Designing a minibinder against a DUF4258 domain-containing protein

How can a small protein hold a surface that mixes greasy side chains, exposed backbone and charges of both signs? That is the problem posed by this site on a DUF4258 domain-containing protein from Planctomycetota. Nonpolar patches need cover, while polar groups that give up water need new partners. All structures and binding effects here are predicted by computation, not measured.

Target sequence: MQLFQKLKTLVFEERYVIGQHASERLEERGMMEWQAVVGLANGVLLKERLDAQPNPIIEVSQILEDGTRVKAVWSYLGNSGFAKLVTVHYFDEE

Starting binder, 83 residues: DNKEKAEEILDKLRAIAEKTRSKNIRAFIKVLIEIVENPDDEDTGDLVVVYPKADESDKEEYDRVRKLAKQLNEILKEAEEEQ

A model of the two together, with the target as the first chain:
Amino acid sequence: MQLFQKLKTLVFEERYVIGQHASERLEERGMMEWQAVVGLANGVLLKERLDAQPNPIIEVSQILEDGTRVKAVWSYLGNSGFAKLVTVHYFDEE
Amino acid sequence: DNKEKAEEILDKLRAIAEKTRSKNIRAFIKVLIEIVENPDDEDTGDLVVVYPKADESDKEEYDRVRKLAKQLNEILKEAEEEQ
Repeated sequence: MQLFQKLKTLVFEERYVIGQHASERLEERGMMEWQAVVGLANGVLLKERLDAQPNPIIEVSQILEDGTRVKAVWSYLGNSGFAKLVTVHYFDEE
Repeated sequence: DNKEKAEEILDKLRAIAEKTRSKNIRAFIKVLIEIVENPDDEDTGDLVVVYPKADESDKEEYDRVRKLAKQLNEILKEAEEEQ
């Protein structure tokens, strides 16, 4: 849970980046990056992988503004102190 | 050599980070370098990032940094295809 809180704090502080893959996945459905960003605050933690290399990650169930559910993958970039949105998965694709 | 081409681009990014007056552009470049030097095993080939706060800071500098990051991504993808 500490990683999840840390990433939410970083995102609230605007210390985040959007990975190109995540951006492309959002664009496929006409979604804006800010929708995934604001959705983290009320997201449901699915998994923390603290031992992921090189950076720990979380998987979070988020609801976009139009009601679409996604599984967002966020990583913590420890050297920079930033959150990175690595990718999103749409539940209707699984 | 793709390694030399990649290092040339990294040096250009470092030079921008040293000279820029924008904290957000400097932070963006540090994040880009961290990603390149510590690639995530689960994130195949996604080396280009978007940092909306840096975009707001200085559009022209941001665009230059993003162009360099895109070129770097292309070089690294070519290196993979030649393997």

Each design makes its swaps in the incumbent, the best binder so far, and is compared with it.

1. What happens with Asp46Glu and Pro52Ile? Result: Predicted affinity falls. The binder's loop residue Asp46 hydrogen-bonds to the backbone of target Gln20 and His21, whereas the longer Glu only grazes Gln20. Pro52, in helix 3, rests against target Tyr16, a contact Ile does not keep. The backbone hydrogen bond from binder Val50 to target Ile18 also goes, suggesting that the intervening loop is disturbed. The starting binder stays.

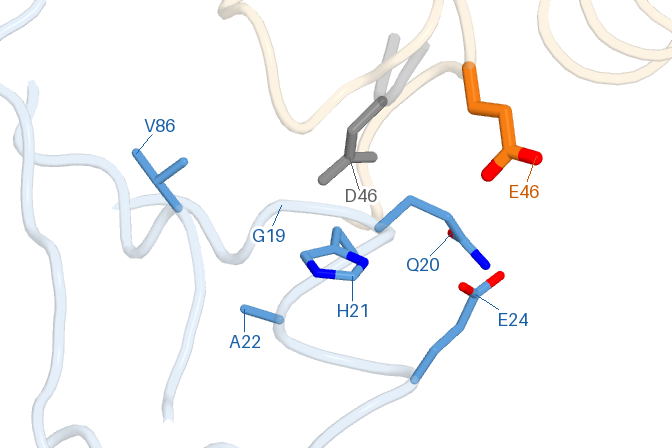
Asp46Glu near target Gly19, Gln20 and His21, with the old side chain gray, the new one orange and target residues blue. Here and below, any dashes link polar atoms that lie close in one sampled model; the text counts only contacts that most of the models share.

2. How do Glu34Leu and Lys53Arg fare? Result: The design ranks far lower. Binder Glu34, in helix 2, hydrogen-bonds to the backbone of the target's Gly78–Ser80 loop and to the Ser80 side chain, which Leu cannot do. Arg keeps the charge that binder Lys53 offers target Glu14. Losing the carboxylate seems the likelier cause, but the variant has no reliable pose to inspect.

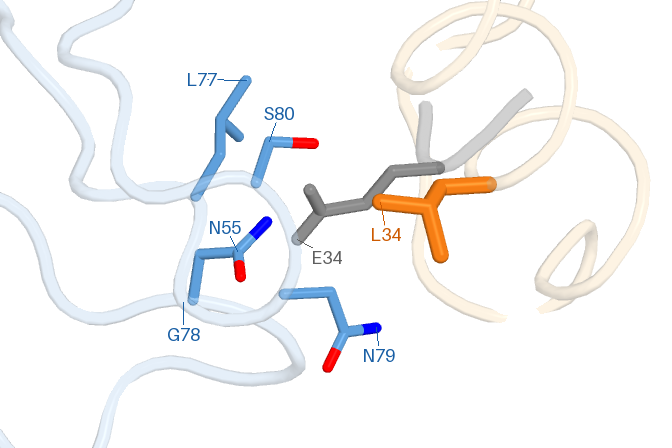
Glu34Leu, laid onto the earlier pose, beside target Leu77 to Ser80.

3. What follows from Val36Ala and Val48Leu? Result: Predicted affinity rises sharply, and this design becomes the incumbent. Position 36, in helix 2, makes no lasting target contact either way. In the loop, Val48 only brushes target Gly19, while the longer Leu lies against Gln20. Binder Val49 gains contact with target Val17 and binder Tyr51 bonds to the backbone of target Glu14, although binder Ile35 loses its contacts and Asp46 its bond to target His21. A better-seated loop is plausible, but neither swap is tested alone.

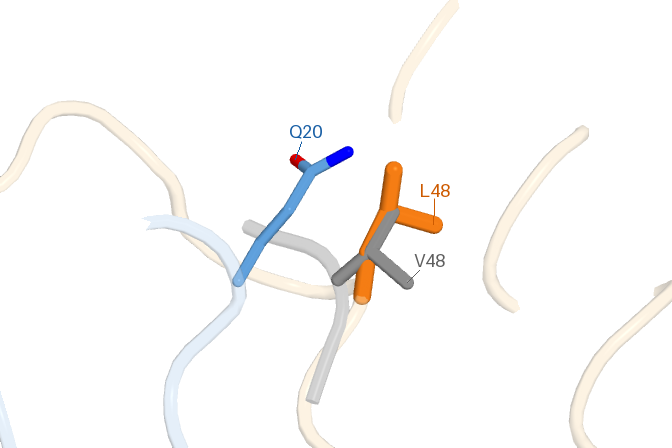
Val48Leu next to target Gln20.

4. What do Val31Leu and Val49Ile do? Result: Predicted affinity drops steeply, and no trustworthy pose emerges. Binder Val31, in helix 2, nestles against target Val17, Ser80 and Phe82, and the loop's Val49 against target Val17 and Ile18. Both replacements stay hydrophobic but add a carbon, so crowding around Val17 may be responsible.

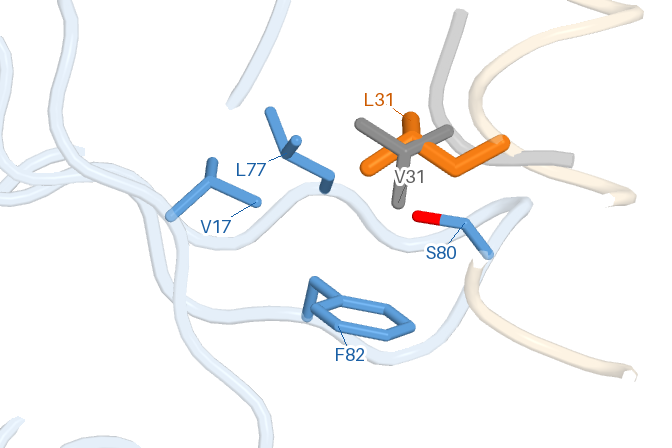
Val31Leu among target Val17, Leu77, Ser80 and Phe82.

5. Where do Glu34Gly and Leu48Trp place the binder? Result: It ranks much lower, with its docking uncertain. Gly removes the side chain that bonds to the target's Gly78–Ser80 loop, and it tends to weaken helices. Trp puts a bulky ring where Leu meets target Gln20. Either could account for the loss.

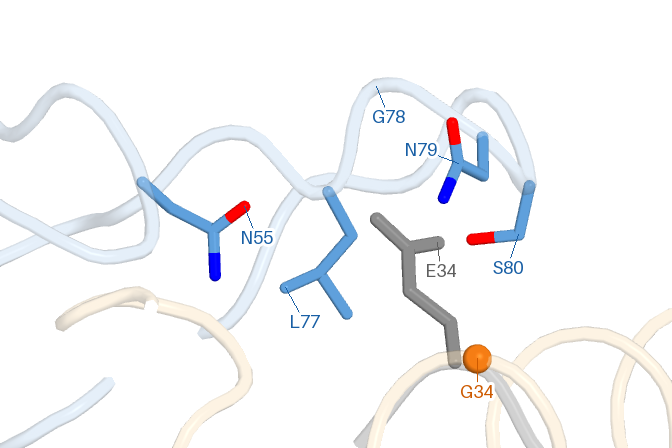
Glu34Gly, laid onto the earlier pose, beside target Leu77 to Ser80.

6. What is the effect of Glu34Met with Pro52Leu? Result: Predicted affinity falls a long way, and the complex cannot be placed with confidence. Met has roughly Glu's reach but is a poor hydrogen-bond partner for the target's Gly78–Ser80 loop, so length alone probably does not suffice. Leu also removes the rigid proline ring beside target Tyr16.

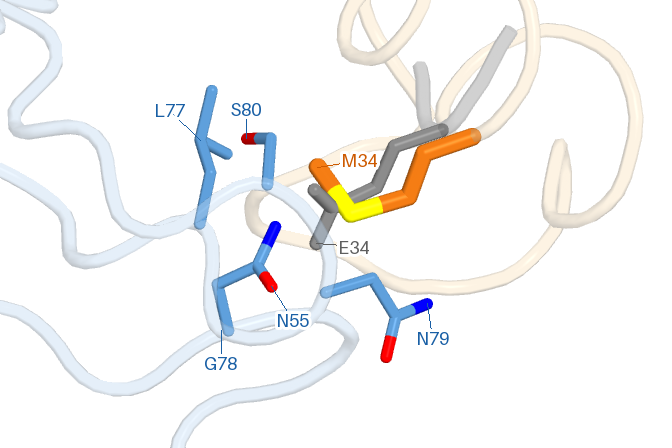
Glu34Met, laid onto the earlier pose, beside target Leu77 to Ser80.

7. How do Asp40Tyr and Lys53Asn compare? Result: The design ranks lower. Loop position 40 touches target Pro54 as either Asp or Tyr. In helix 3, Asn53 still reaches target Glu14, but a neutral hydrogen bond replaces Lys53's salt bridge. The lost charge pairing is the more visible explanation.

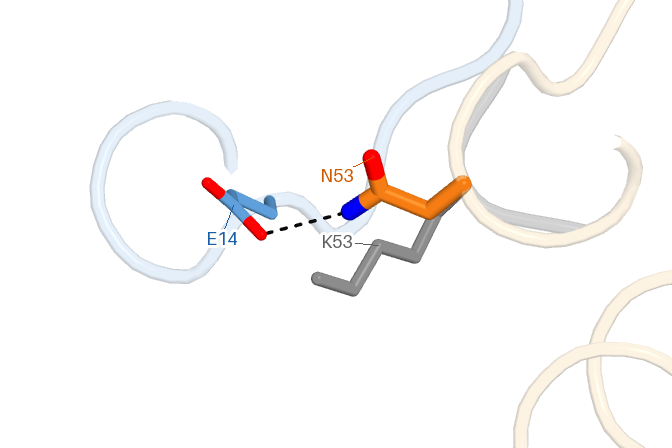
Lys53Asn facing target Glu14.

8. What comes of Asp43Trp and Asp46Gln? Result: There is a large fall in predicted affinity, with no dependable pose. In the incumbent, both loop aspartates form salt bridges with target Lys84, and Asp46 also bonds to the backbone of target Gln20. Neutralizing both presumably leaves that lysine without its partners, and Trp adds bulk.

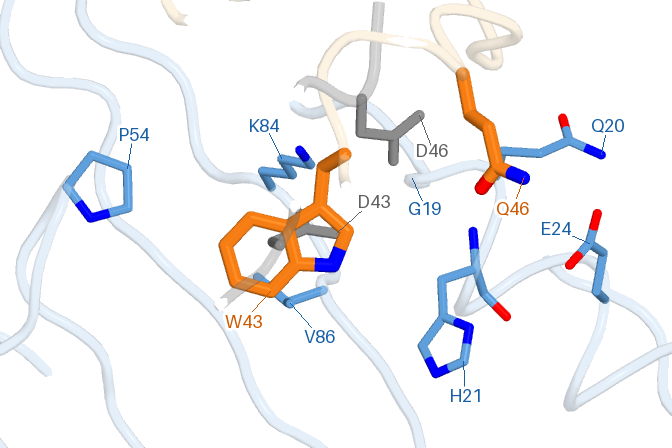
Asp43Trp and Asp46Gln near target Gln20, His21 and Lys84.

9. What about Lys53Ile with Lys59Arg? Result: Predicted affinity falls. Position 59, in helix 4, has no regular target contact before or after. Ile53 gives up the salt bridge to target Glu14, and binder Tyr51 loses its bond to that residue's backbone. Together with Asn53, this suggests that a positive charge suits the position.

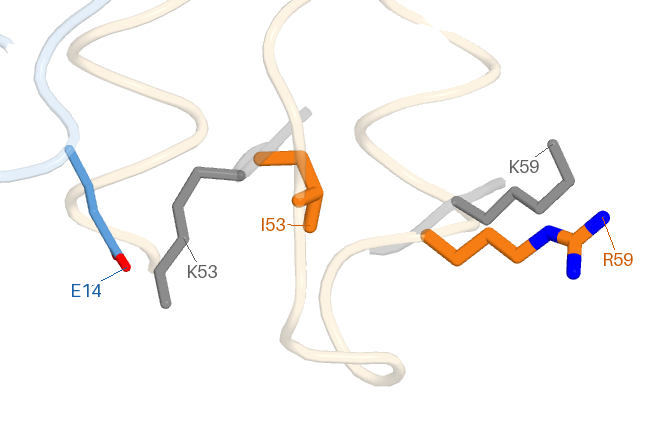
Lys53Ile and Lys59Arg, shown with target Glu14.

10. How does the binder respond to Asp43Glu and Tyr51Arg? Result: It ranks far below the incumbent and has no convincing pose. The loop's Tyr51 covers target Val17 and Phe82 while bonding to the backbone of target Glu14. Charged, flexible Arg is probably a poor cover for that greasy patch. Glu43 keeps Asp's charge but may misplace it relative to target Lys84.

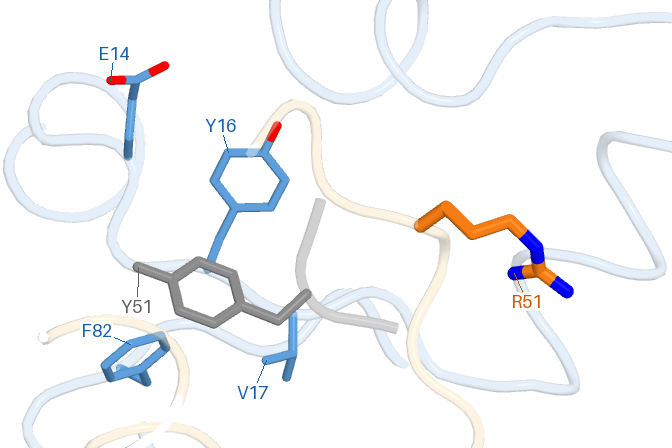
Tyr51Arg, laid onto the earlier pose, near target Glu14, Val17 and Phe82.

11. What happens with Asp43Val and Val49Thr? Result: Predicted affinity declines greatly. The pose shifts, and Val43 just skims target Val86 in place of Asp's salt bridge to Lys84. Thr49 trades Val's nonpolar contact with target Val17 and Ile18 for a hydrogen bond to the Ile18 backbone. That bond apparently cannot repay the combined losses.

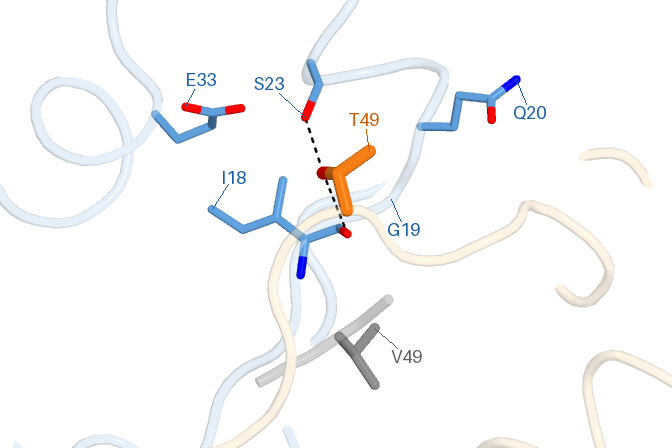
Val49Thr, with the old binder laid onto the new pose, near target Ile18, Gly19 and Gln20.

12. Where do Asp43Gln and Tyr51Trp rank? Result: They rank lower. Gln43 leans on target His21 instead of pairing with Lys84. Trp51 still covers target Val17 and Phe82 but loses Tyr's bond to the Glu14 backbone, while binder Ile35 regains target Leu77. An aromatic ring seems to preserve the packing, but both swaps cost a polar link.

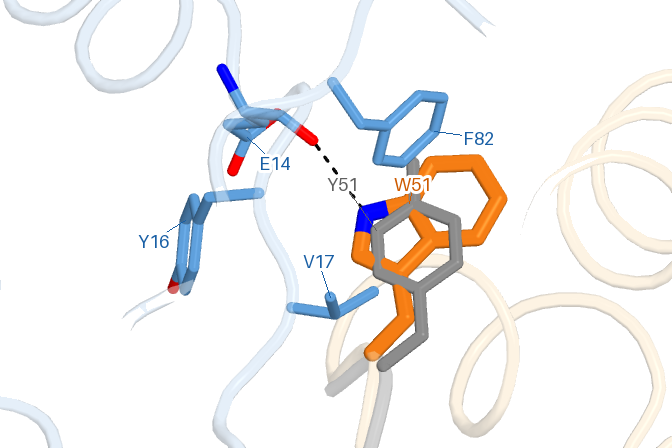
Tyr51Trp near target Glu14, Val17 and Phe82.

13. What do Val31Ile and Asp43Glu bring? Result: Predicted affinity goes down. Ile31 keeps target Val17 and Phe82 but loses Ser80, and binder Tyr51 loses its bond to target Glu14. Glu43 no longer pairs with target Lys84, so charge alone seems insufficient there. Because a pose survives with Glu43 here, Arg51 looks the likelier reason for its loss in design 10.

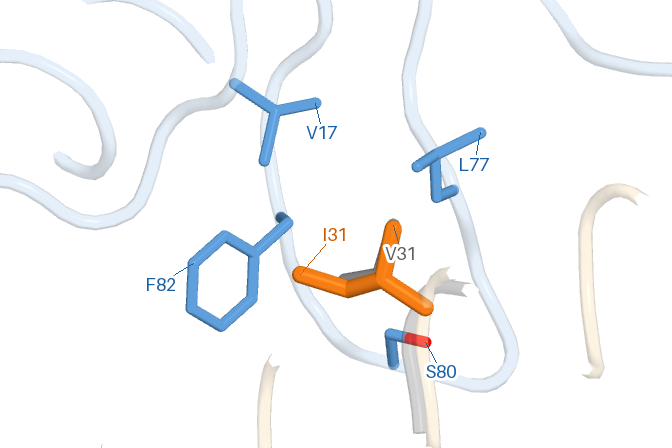
Val31Ile among target Val17, Leu77, Ser80 and Phe82.

14. How do Lys30Thr and Asp46Tyr perform? Result: The design ranks far lower. Position 30, in helix 2, still touches target Ser80, but Tyr46 scarcely meets target Gln20, losing Asp's backbone bond and its salt bridge to Lys84. The pose shifts, and binder Val50 and Tyr51 lose their hydrogen bonds. New contacts, including binder Asp40 with target Lys84, do not appear to compensate. As with Glu and Gln, the result fits a need for a short carboxylate at 46.

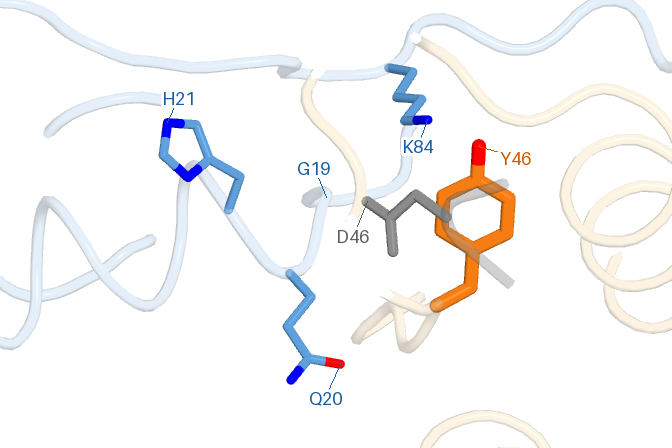
Asp46Tyr near target Gly19, Gln20, His21 and Lys84.

15. What follows from Lys30Arg and Glu34Asp? Result: Predicted affinity is essentially unchanged, so the incumbent stays. Arg30 makes lighter contact with target Ser80 than Lys does. The shorter Asp34 loses target Leu77 and the backbone bonds to Gly78 and Asn79, yet still bonds to Ser80's backbone and side chain. Set beside Leu, Gly and Met, this suggests that the carboxylate matters more than its reach.

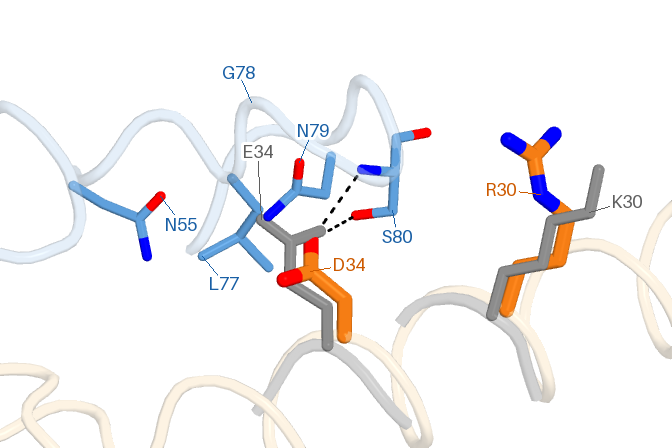
Lys30Arg and Glu34Asp beside target Leu77 to Ser80.

16. What is the effect of Val50Lys and Glu60Lys? Result: Predicted affinity rises, making this the new incumbent. In the loop, Lys50 keeps Val's backbone-to-backbone bond with target Ile18, and its long side chain adds a hydrogen bond to target Ser23 and a salt bridge to Glu33. Position 60, in helix 4, holds no target contact either way. Lys50 is the likelier contributor, though the charge reversal at 60 could also matter.

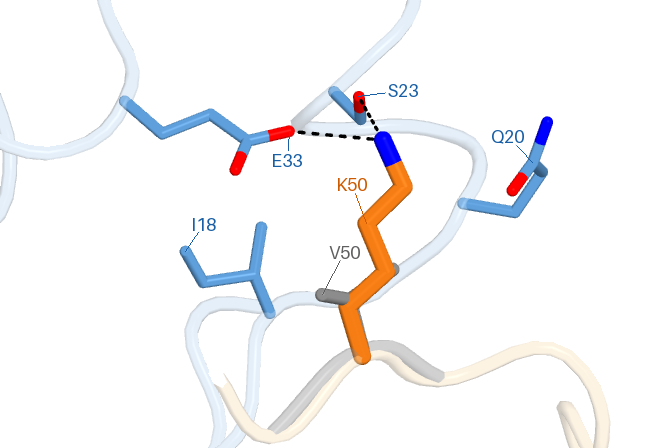
Val50Lys near target Ile18, Ser23 and Glu33.

Design 16 is the best overall. It carries Val36Ala, Val48Leu, Val50Lys and Glu60Lys, ranks far above the starting binder, and has a confidently predicted interface.

Final binder: DNKEKAEEILDKLRAIAEKTRSKNIRAFIKVLIEIAENPDDEDTGDLLVKYPKADESDKKEYDRVRKLAKQLNEILKEAEEEQ

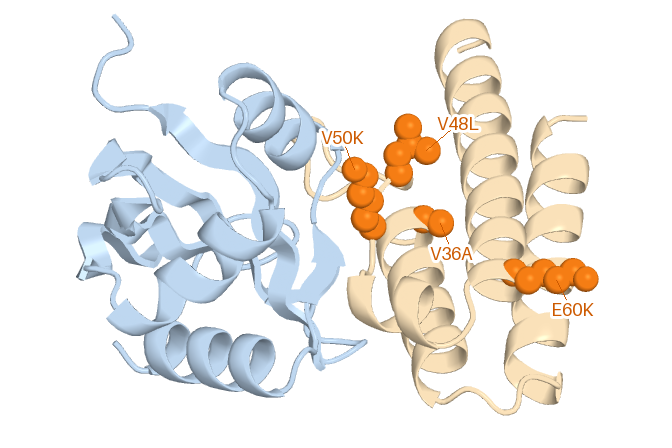
The final complex, with the target pale blue, the binder pale orange and side chains that differ from the start as orange spheres.

What does this target want from a binder? Since the swaps come in pairs, preferences at single positions are inferences. The predictions favor a close-fitting nonpolar center, with binder Val31, Val49 and Tyr51 over target Val17, Ile18 and Phe82, flanked by Pro52 at target Tyr16 and Leu48 at target Gln20.

Around that center, they favor a carboxylate at binder position 34 for the target's Gly78–Ser80 loop, and a short Asp at 46 for the target's Gln20 backbone. Lysines suit binder positions 50 and 53, facing target Glu33 and Glu14, with the backbone at 50 bonded to target Ile18. Asp43 is also worth keeping, since every design that replaces it ranks lower, although its salt bridge to target Lys84 is absent from the final model.

The predictions weigh against enlarging the central valines, making position 49 polar, replacing Tyr51 or Pro52, lengthening Asp46, and removing the charge at 34 or 53.